Q: This site mixes acidic side chains, which are costly to take out of water, with exposed hydrophobic ones, and a binder has to accommodate both. The target is a polymerase beta nucleotidyltransferase domain-containing protein from Pyrodictiaceae, possibly just one domain of it.

Target sequence: MAALASRRLLSRRLLGLLARVPWRSLGVRWVLVFGGLARRGVGGDVDLLVMPGPRIIEGMGPLWRIELAGLVAEELELDWGLVDVVDARDAPCPVVFDAWRHGVMVYEEEPGMARDWLLVRVSICSDYELAVKRLGVEQAALGAARRRWPR

Starting minibinder, 94 residues: QRENYLKAKRELREAARELLASGDYPPDIREELIQKIELLSDRFLEMKERDASDEAVEAALRQFLEEYDEIEDKAERSSGGGGRRRRRRRRRRR

The predicted pose of the binder on its target:
């Protein structure tokens, strides 16, 4: 049988396999699936937003994102290149919005901690988006003036 | 397309595994190599998000490998302190 580069469903089975990863003992605080798999329920990649705990380096070393992706890939029987781990602390705003809107929970150290964290980050990102939008309105006003001239 | 991206990620993971298995580097050099690995990992995520070309992925990997080798060579030069580190005899995979 060829390697499974085909699309996969975000199913109870897949979530069950993800739950087998020993997140707690590895020093992870919470994990959710985001990206295409979360948005559409099917996809080729597994994208994980991961909040590390204070012992993540002791448990997995300084390259813990890479090592964790490998462990997940082993559990799912995937090429590890199909698994990406994003450190939630460094997540860009588009990822934060995607996770908030479509994220699927895999593990939480305490119920609600991922939601609470994302709510704060969504707030921060939304304020940033408003500031950019305000600048964009100013740029659009300048662009409208330019459109009257350059043609 | 996707095959080149997956191949490049396997190369990055192999470098990471070799570094973690090695005990031969001074701590500052080890930290520098770790930072290079993390930087390329972040760059691969960006390239995936932007549907970067195969050529861009290959160039990023090539640049990483060259810079990584330079840092390892720096470790040989900086081994002139109290203890002399054994020179790496086996040079390159290709």
């Amino acid at each position: 049988m060829a390697a499974l580069a085909s699309r996969r469903l975000l199913s109870r089975r897949l979530l069950g396999l993800l739950a087998r990863v020993p997140w707690r003992s590895l020093g992870v605080r919470w994990v959710l699936v985001f990206g295409g798999l979360a948005r559409r329920g099917v996809g080729g990649d597994v994208d994980l937003l991961v909040m590390p705990g204070p012992r993540i380096i002791e448990g997995m070393g300084p390259l813990w994102r890479i090592e964790l992706a490998g462990l997940v890939a082993e559990e799912l029987e995937l090429d590890w290149g199909l698994v990406d781990v994003v450190d939630a602390r460094d997540a860009p705003c588009p990822v934060v919005f995607d996770a908030w809107r479509h994220g699927v929970m895999v593990y939480e150290e305490e119920p609600g901690m991922a939601r609470d964290w994302l709510l704060v980050r969504v707030s921060i990102c939304s304020d940033y988006e408003l500031a950019v939008k305000r600048l964009g309105v100013e740029q659009a006003a300048l662009g409208a003036a330019r459109r009257r001239w350059p043609r | 397309q996707r095959e080149n991206y997956l191949k490049a990620k396997r190369e990055l993971r192999e470098a990471a595994r070799e570094l973690l298995a090695s005990g031969d580097y001074p701590p500052d050099i080890r930290e520098e190599l770790i930072q290079k690995i993390e930087l390329l990992s972040d760059r691969f995520l960006e390239m995936k998000e932007r549907d970067a070309s195969d050529e861009a992925v290959e160039a990023a990997l090539r640049q990483f490998l060259e810079e990584y080798d330079e840092i390892e060579d720096k470790a040989e030069r900086s081994s002139g302190g109290g203890g002399r580190r054994r020179r790496r005899r086996r040079r390159r995979r290709r």

How do they meet?

A: Every structure and binding effect here is a computed judgment of a modelled interface, not a measurement. On the binder's first helix, R2, K9 and R10 form salt bridges with target D45, D84 and D79, respectively. On its second, I34, I37 and E38 gather around target L63, D42 pairs with target R65, and K48 reaches target D45, D47 and D84. This design is our first baseline.

Q: The first step substitutes L20T and I37A in the binder. True or false: binding gets weaker.

A: True, it is predicted to become much weaker. In the baseline, binder L20 and I37 both rest against target L63, and L20 also meets target E67. The variant cannot be placed with confidence, but smaller side chains would plausibly leave that hydrophobic spot poorly covered. Neither substitution is kept.

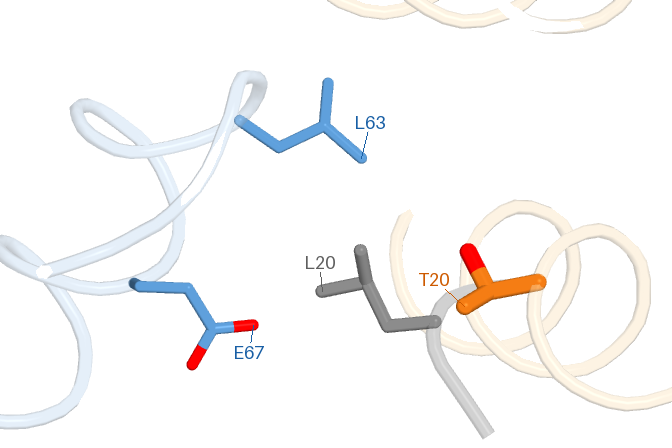
L20T is overlaid on the baseline pose near target L63 and E67, with the old side chain gray, the new one orange and target residues blue. Dashes in these pictures mark polar contacts in a single prediction; the description keeps to bonds found in a majority of the models.

Q: Can you tell me whether L20N with K48E damages the interface?

A: Yes, predicted binding suffers badly, and no reliable pose emerges. Asparagine puts a polar amide where leucine covers target L63, while glutamate puts a negative charge where lysine pairs with target D45, D47 and D84. Either could be responsible, and the baseline stands.

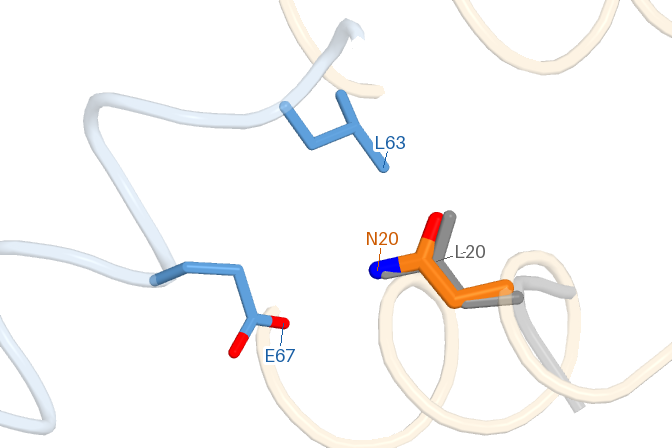
L20N is overlaid on the baseline pose beside target L63 and E67.

Q: Would K9I with D42Q compromise the binder's hold?

A: Yes, the modelled hold is far poorer, so both are dropped. Binder K9 lies against target W80 and G81, hydrogen bonds to the backbone of G81 and V83, and pairs with D84. Isoleucine cannot make those polar links, and Q42 lacks the charge for a salt bridge to target R65. These losses are inferred, since the variant's placement is uncertain.

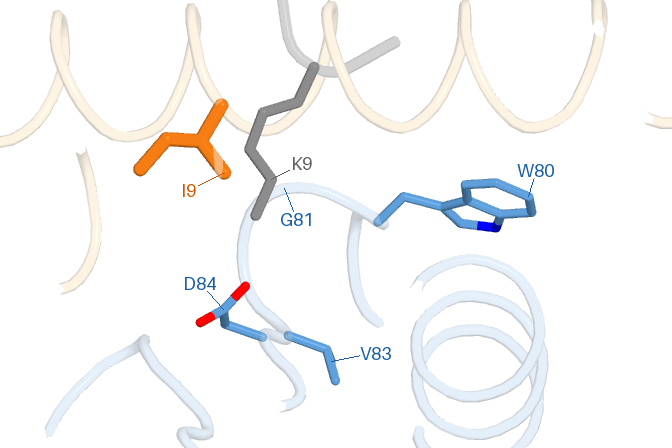
K9I is shown with target W80, G81, V83 and D84.

Q: Could I34V with L45W weaken the interaction?

A: Unlikely; the pair is predicted to strengthen it. Binder V34 keeps isoleucine's contacts with target P62 and L63. Where L45 meets only target D84, W45 also reaches F34 and V95 and hydrogen bonds to D47. The broad indole ring may explain the gain, though it is not tested alone. Despite binder E49 now sitting near the like charge of target D47, this becomes the baseline.

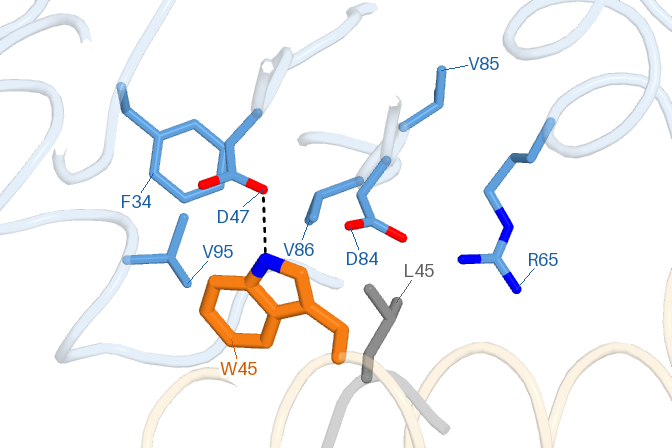
L45W is shown among target F34, D47, R65, D84, V85, V86 and V95.

Q: Which better describes the variant with Y5F and R10K: stronger than the baseline, or weaker?

A: Much weaker, by prediction. Binder Y5 only grazes target G81 and D84, while R10 pairs with target D79; neither replacement keeps a lasting contact. Lysine preserves the charge but may lack arginine's reach and hydrogen bonding geometry, and the lost tyrosine hydroxyl could also matter. Neither is carried forward.

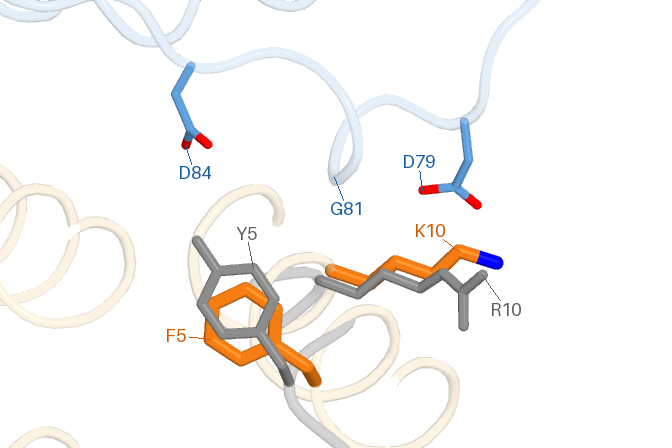
R10K and Y5F are shown with target D79, G81 and D84.

Q: The next step combines R13H, E38L, S41N and K74E. True or false: these weaken binding.

A: False, predicted binding is stronger, and all four enter the baseline. Binder position 38 trades a backbone hydrogen bond with target R65 for leucine packing against L63. Position 41 goes from brushing target R65 to resting on I66. Binder H13 stays on target W80, now joined by binder R17, while binder A16 loses its packing against target I66. Position 74 has no stable contact either way. Better hydrophobic coverage is a plausible cause, but no single substitution can claim it.

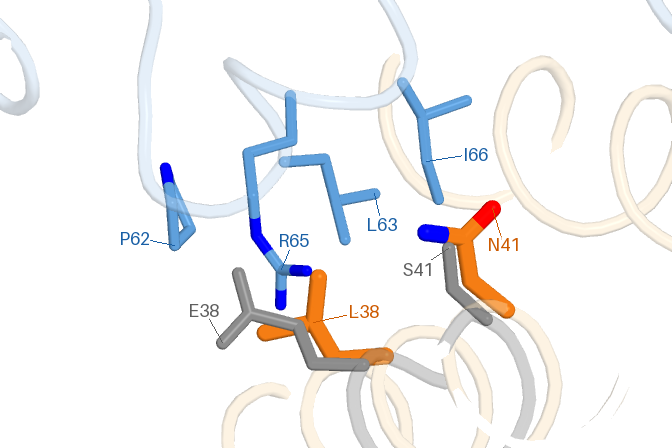
E38L and S41N are shown with target P62, L63, R65 and I66.

Q: Do L19F and Y25L damage the interface?

A: Yes, binding is expected to suffer. Binder F19 reaches target L63, which L19 does not steadily touch, and loop position 25 stays out of contact. Elsewhere, binder R17 and K48 lose their packing against target W80 and D45, respectively. The added ring may shift the fit at the expense of other contacts, and the baseline is unchanged.

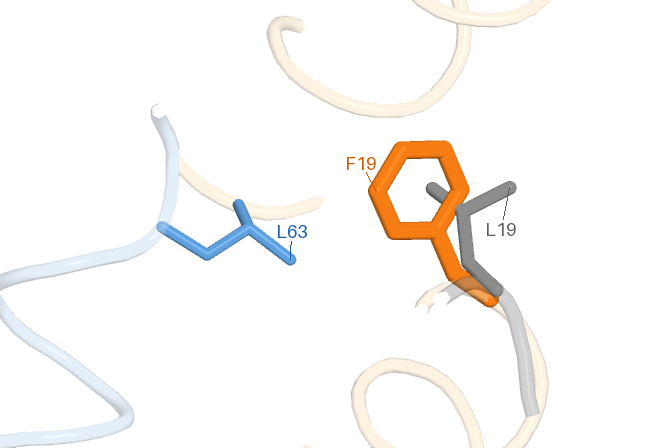
L19F is shown beside target L63.

Q: Would R2D, R10L, L38M and D42E together loosen the binder's hold?

A: Yes, severely in the prediction, which offers no dependable pose. Binder R2 and R10 give up the charges that pair with target D45 and D79, and D2 may repel D45. L38M and D42E are milder changes at target L63 and R65. The lost arginines are the likelier cause, but the whole set is discarded.

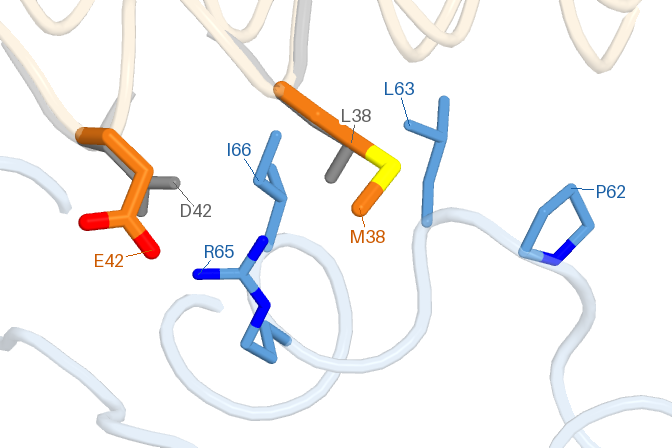
L38M and D42E are overlaid on the baseline pose near target P62, L63, R65 and I66.

Q: Could R2K, L6N, R17V and L38M weaken the interaction?

A: Yes, they are predicted to weaken it greatly, so none is kept. Binder V17 loses arginine's contact with target W80. Yet K2 still pairs with target D45, N6 retains leucine's contacts with target D79, G81 and L82, and M38 extends from target L63 to R65 and I66. New contacts even appear elsewhere, so the contacts explain this poorly. One possibility is that polar asparagine is a bad partner for target L82.

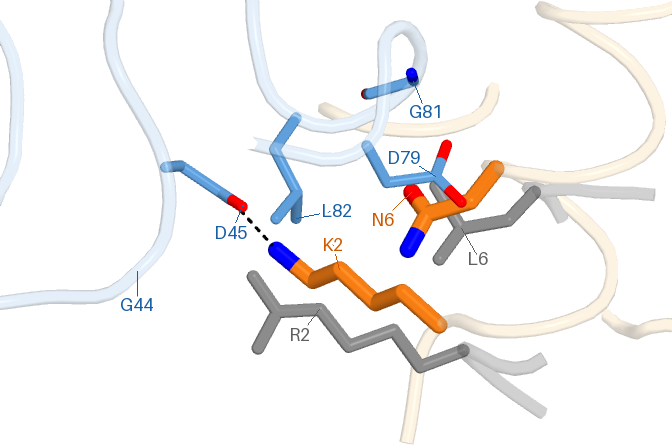
L6N and R2K are shown with target G44, D45, D79, G81 and L82.

Q: Is the variant with L6R and L38E a stronger binder than the baseline, or a weaker one?

A: A far weaker one, as modelled. Binder R6 keeps target L82 but loses D79 and G81, while E38 still touches target L63, returning a charge to that nonpolar spot. Binder K48 also loses its packing against target D45. Gains elsewhere, including a hydrogen bond from binder Y5 to target D84, apparently cannot compensate. Both leucines stay.

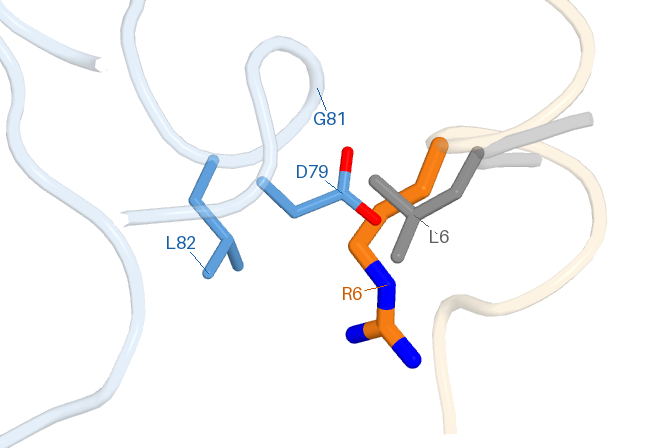
L6R is shown with target D79, G81 and L82.

Q: True or false: Y5L with A16V makes a weaker binder.

A: False, the computed binding is stronger, and the pair joins the baseline. Binder A16 only skims target L63 and I66, whereas V16 settles against I66 and W80, plausibly filling a small hydrophobic gap. L5 gives up tyrosine's faint contacts with target G81 and D84, and binder L20 slips off target L63. Valine offers the clearer explanation, though the two effects are not separated.

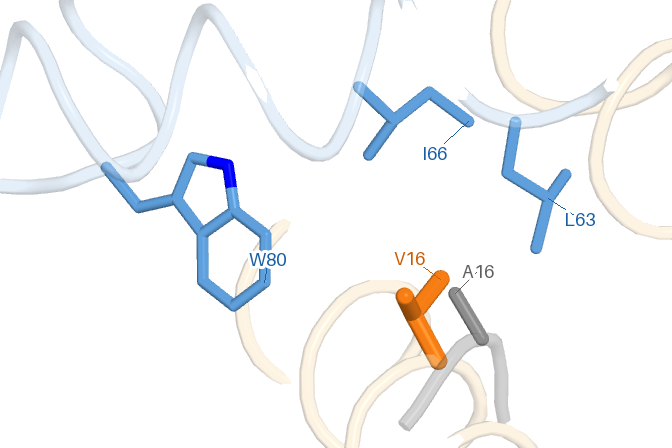
A16V is shown with target L63, I66 and W80.

Q: Can you say whether R17D with I37F harms the interface?

A: Yes, predicted binding declines, so the baseline holds. Binder D17 loses the contact that arginine's long side chain makes with target W80. F37 lies against target L63 just as isoleucine does, so its extra bulk finds no new partner.

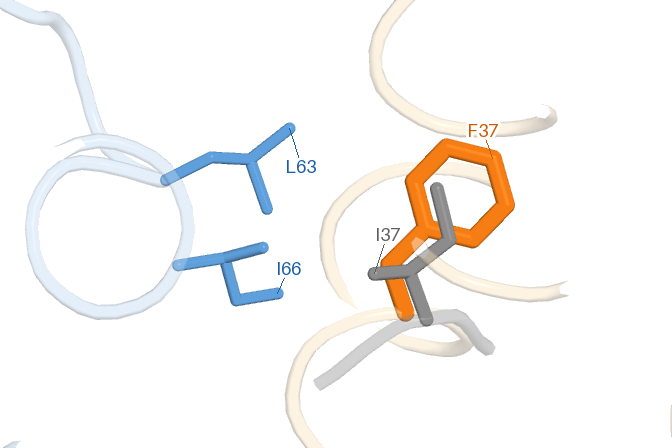
I37F is shown near target L63 and I66.

Q: Would L19M, L38M, N41A and W45E compromise the hold?

A: Yes, the expected loss is large, and all are rejected. Binder W45 by now spans target F34, D84, V86 and V95; E45 keeps only D84, setting one negative charge beside another. A41 also retains little of asparagine's contact with target I66. M19 moves closer against target L63 and M38 adds target R65 and I66, but this seemingly cannot offset the losses.

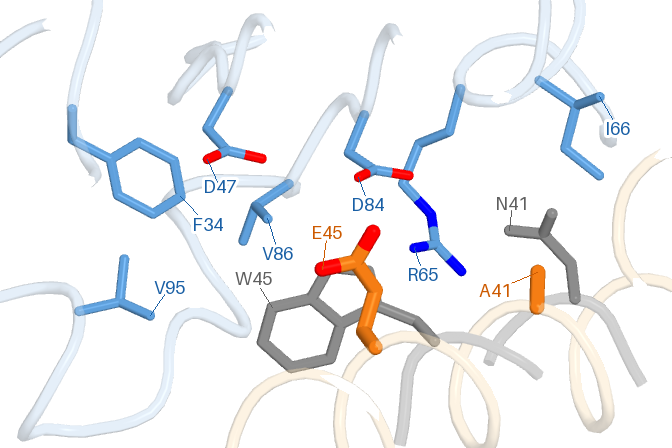
W45E and N41A are shown with target F34, D47, R65, I66, D84, V86 and V95.

Q: Could K9S with W45I weaken the interaction?

A: Yes, the prediction is much weaker binding. Binder S9 hardly reaches target G81, losing lysine's hydrogen bond to that backbone and its salt bridge to D84. I45 touches target D84 but misses F34, V86 and V95, suggesting that hydrophobicity without tryptophan's size is insufficient. Either loss could dominate, and neither substitution is retained.

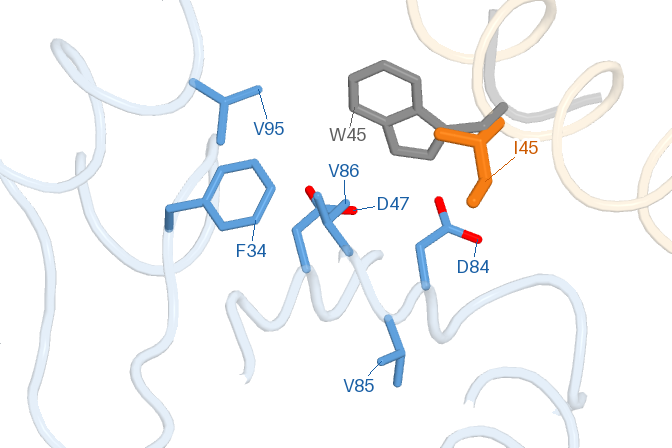
W45I is shown with target F34, D47, D84, V85, V86 and V95.

Q: Which describes W45E with K48M: stronger than the baseline, or weaker?

A: Far weaker, according to the prediction. Binder E45 again gives up the ring's packing and sits near the like charge of target D84. M48 loses lysine's salt bridges to target D47 and D84 and merely brushes D45. Adding an acid while removing a base probably leaves this patch repulsive, and the baseline remains.

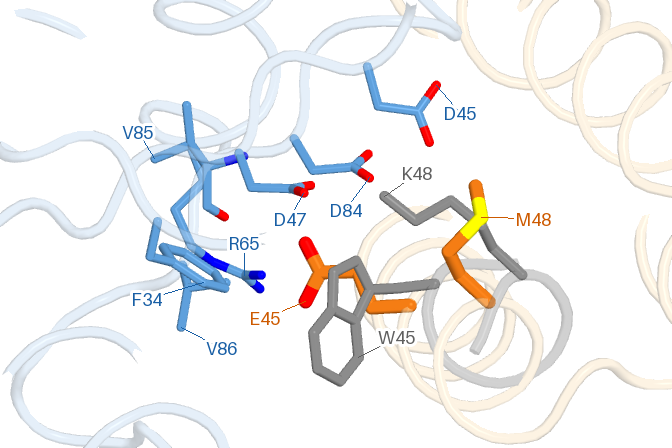
W45E and K48M are shown with target F34, D45, D47, R65, D84, V85 and V86.

Q: Which design comes out best overall?

A: The one carrying Y5L, R13H, A16V, I34V, E38L, S41N, L45W and K74E. Its interface is confidently modelled, and its predicted binding is far better than the starting design's.

Final sequence: QRENLLKAKRELHEAVRELLASGDYPPDIREELVQKILLLNDRFWEMKERDASDEAVEAALRQFLEEYDEIEDEAERSSGGGGRRRRRRRRRRR

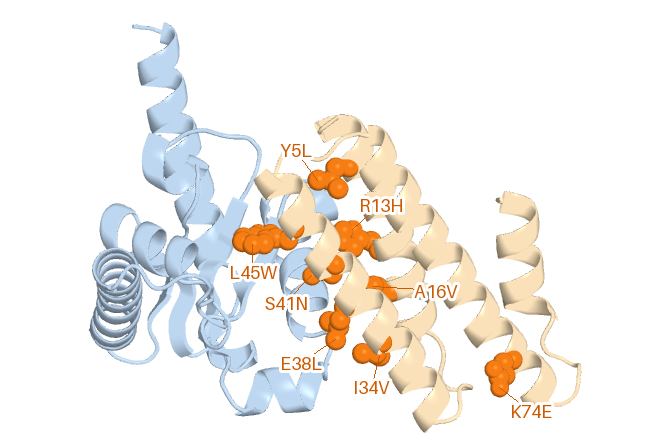
The whole final complex shows the target in pale blue and the binder in pale orange, with side chains that differ from the start as orange spheres.

Q: What does this target want from a binder?

A: The predictions favor hydrophobic packing bordered by complementary charges, though the substitutions come in groups, so each position's role is inferred. For charge, they favor binder K9 at target G81 and D84, R10 at target D79, K48 at target D47 and D84, and D42 opposite target R65.

For packing, they favor a large aromatic at binder position 45, reaching target F34, V86 and V95. Aliphatic side chains suit binder position 6 against target L82, 16 against target I66 and W80, 20 beside target E67, and 34, 37 and 38 around target L63. Binder H13 and R17 cover target W80, and N41 covers target I66.

They disfavor acids facing the target's aspartates, loss of the basic side chains that reach them, polar replacements for binder L6 and L20, and added phenylalanines around target L63.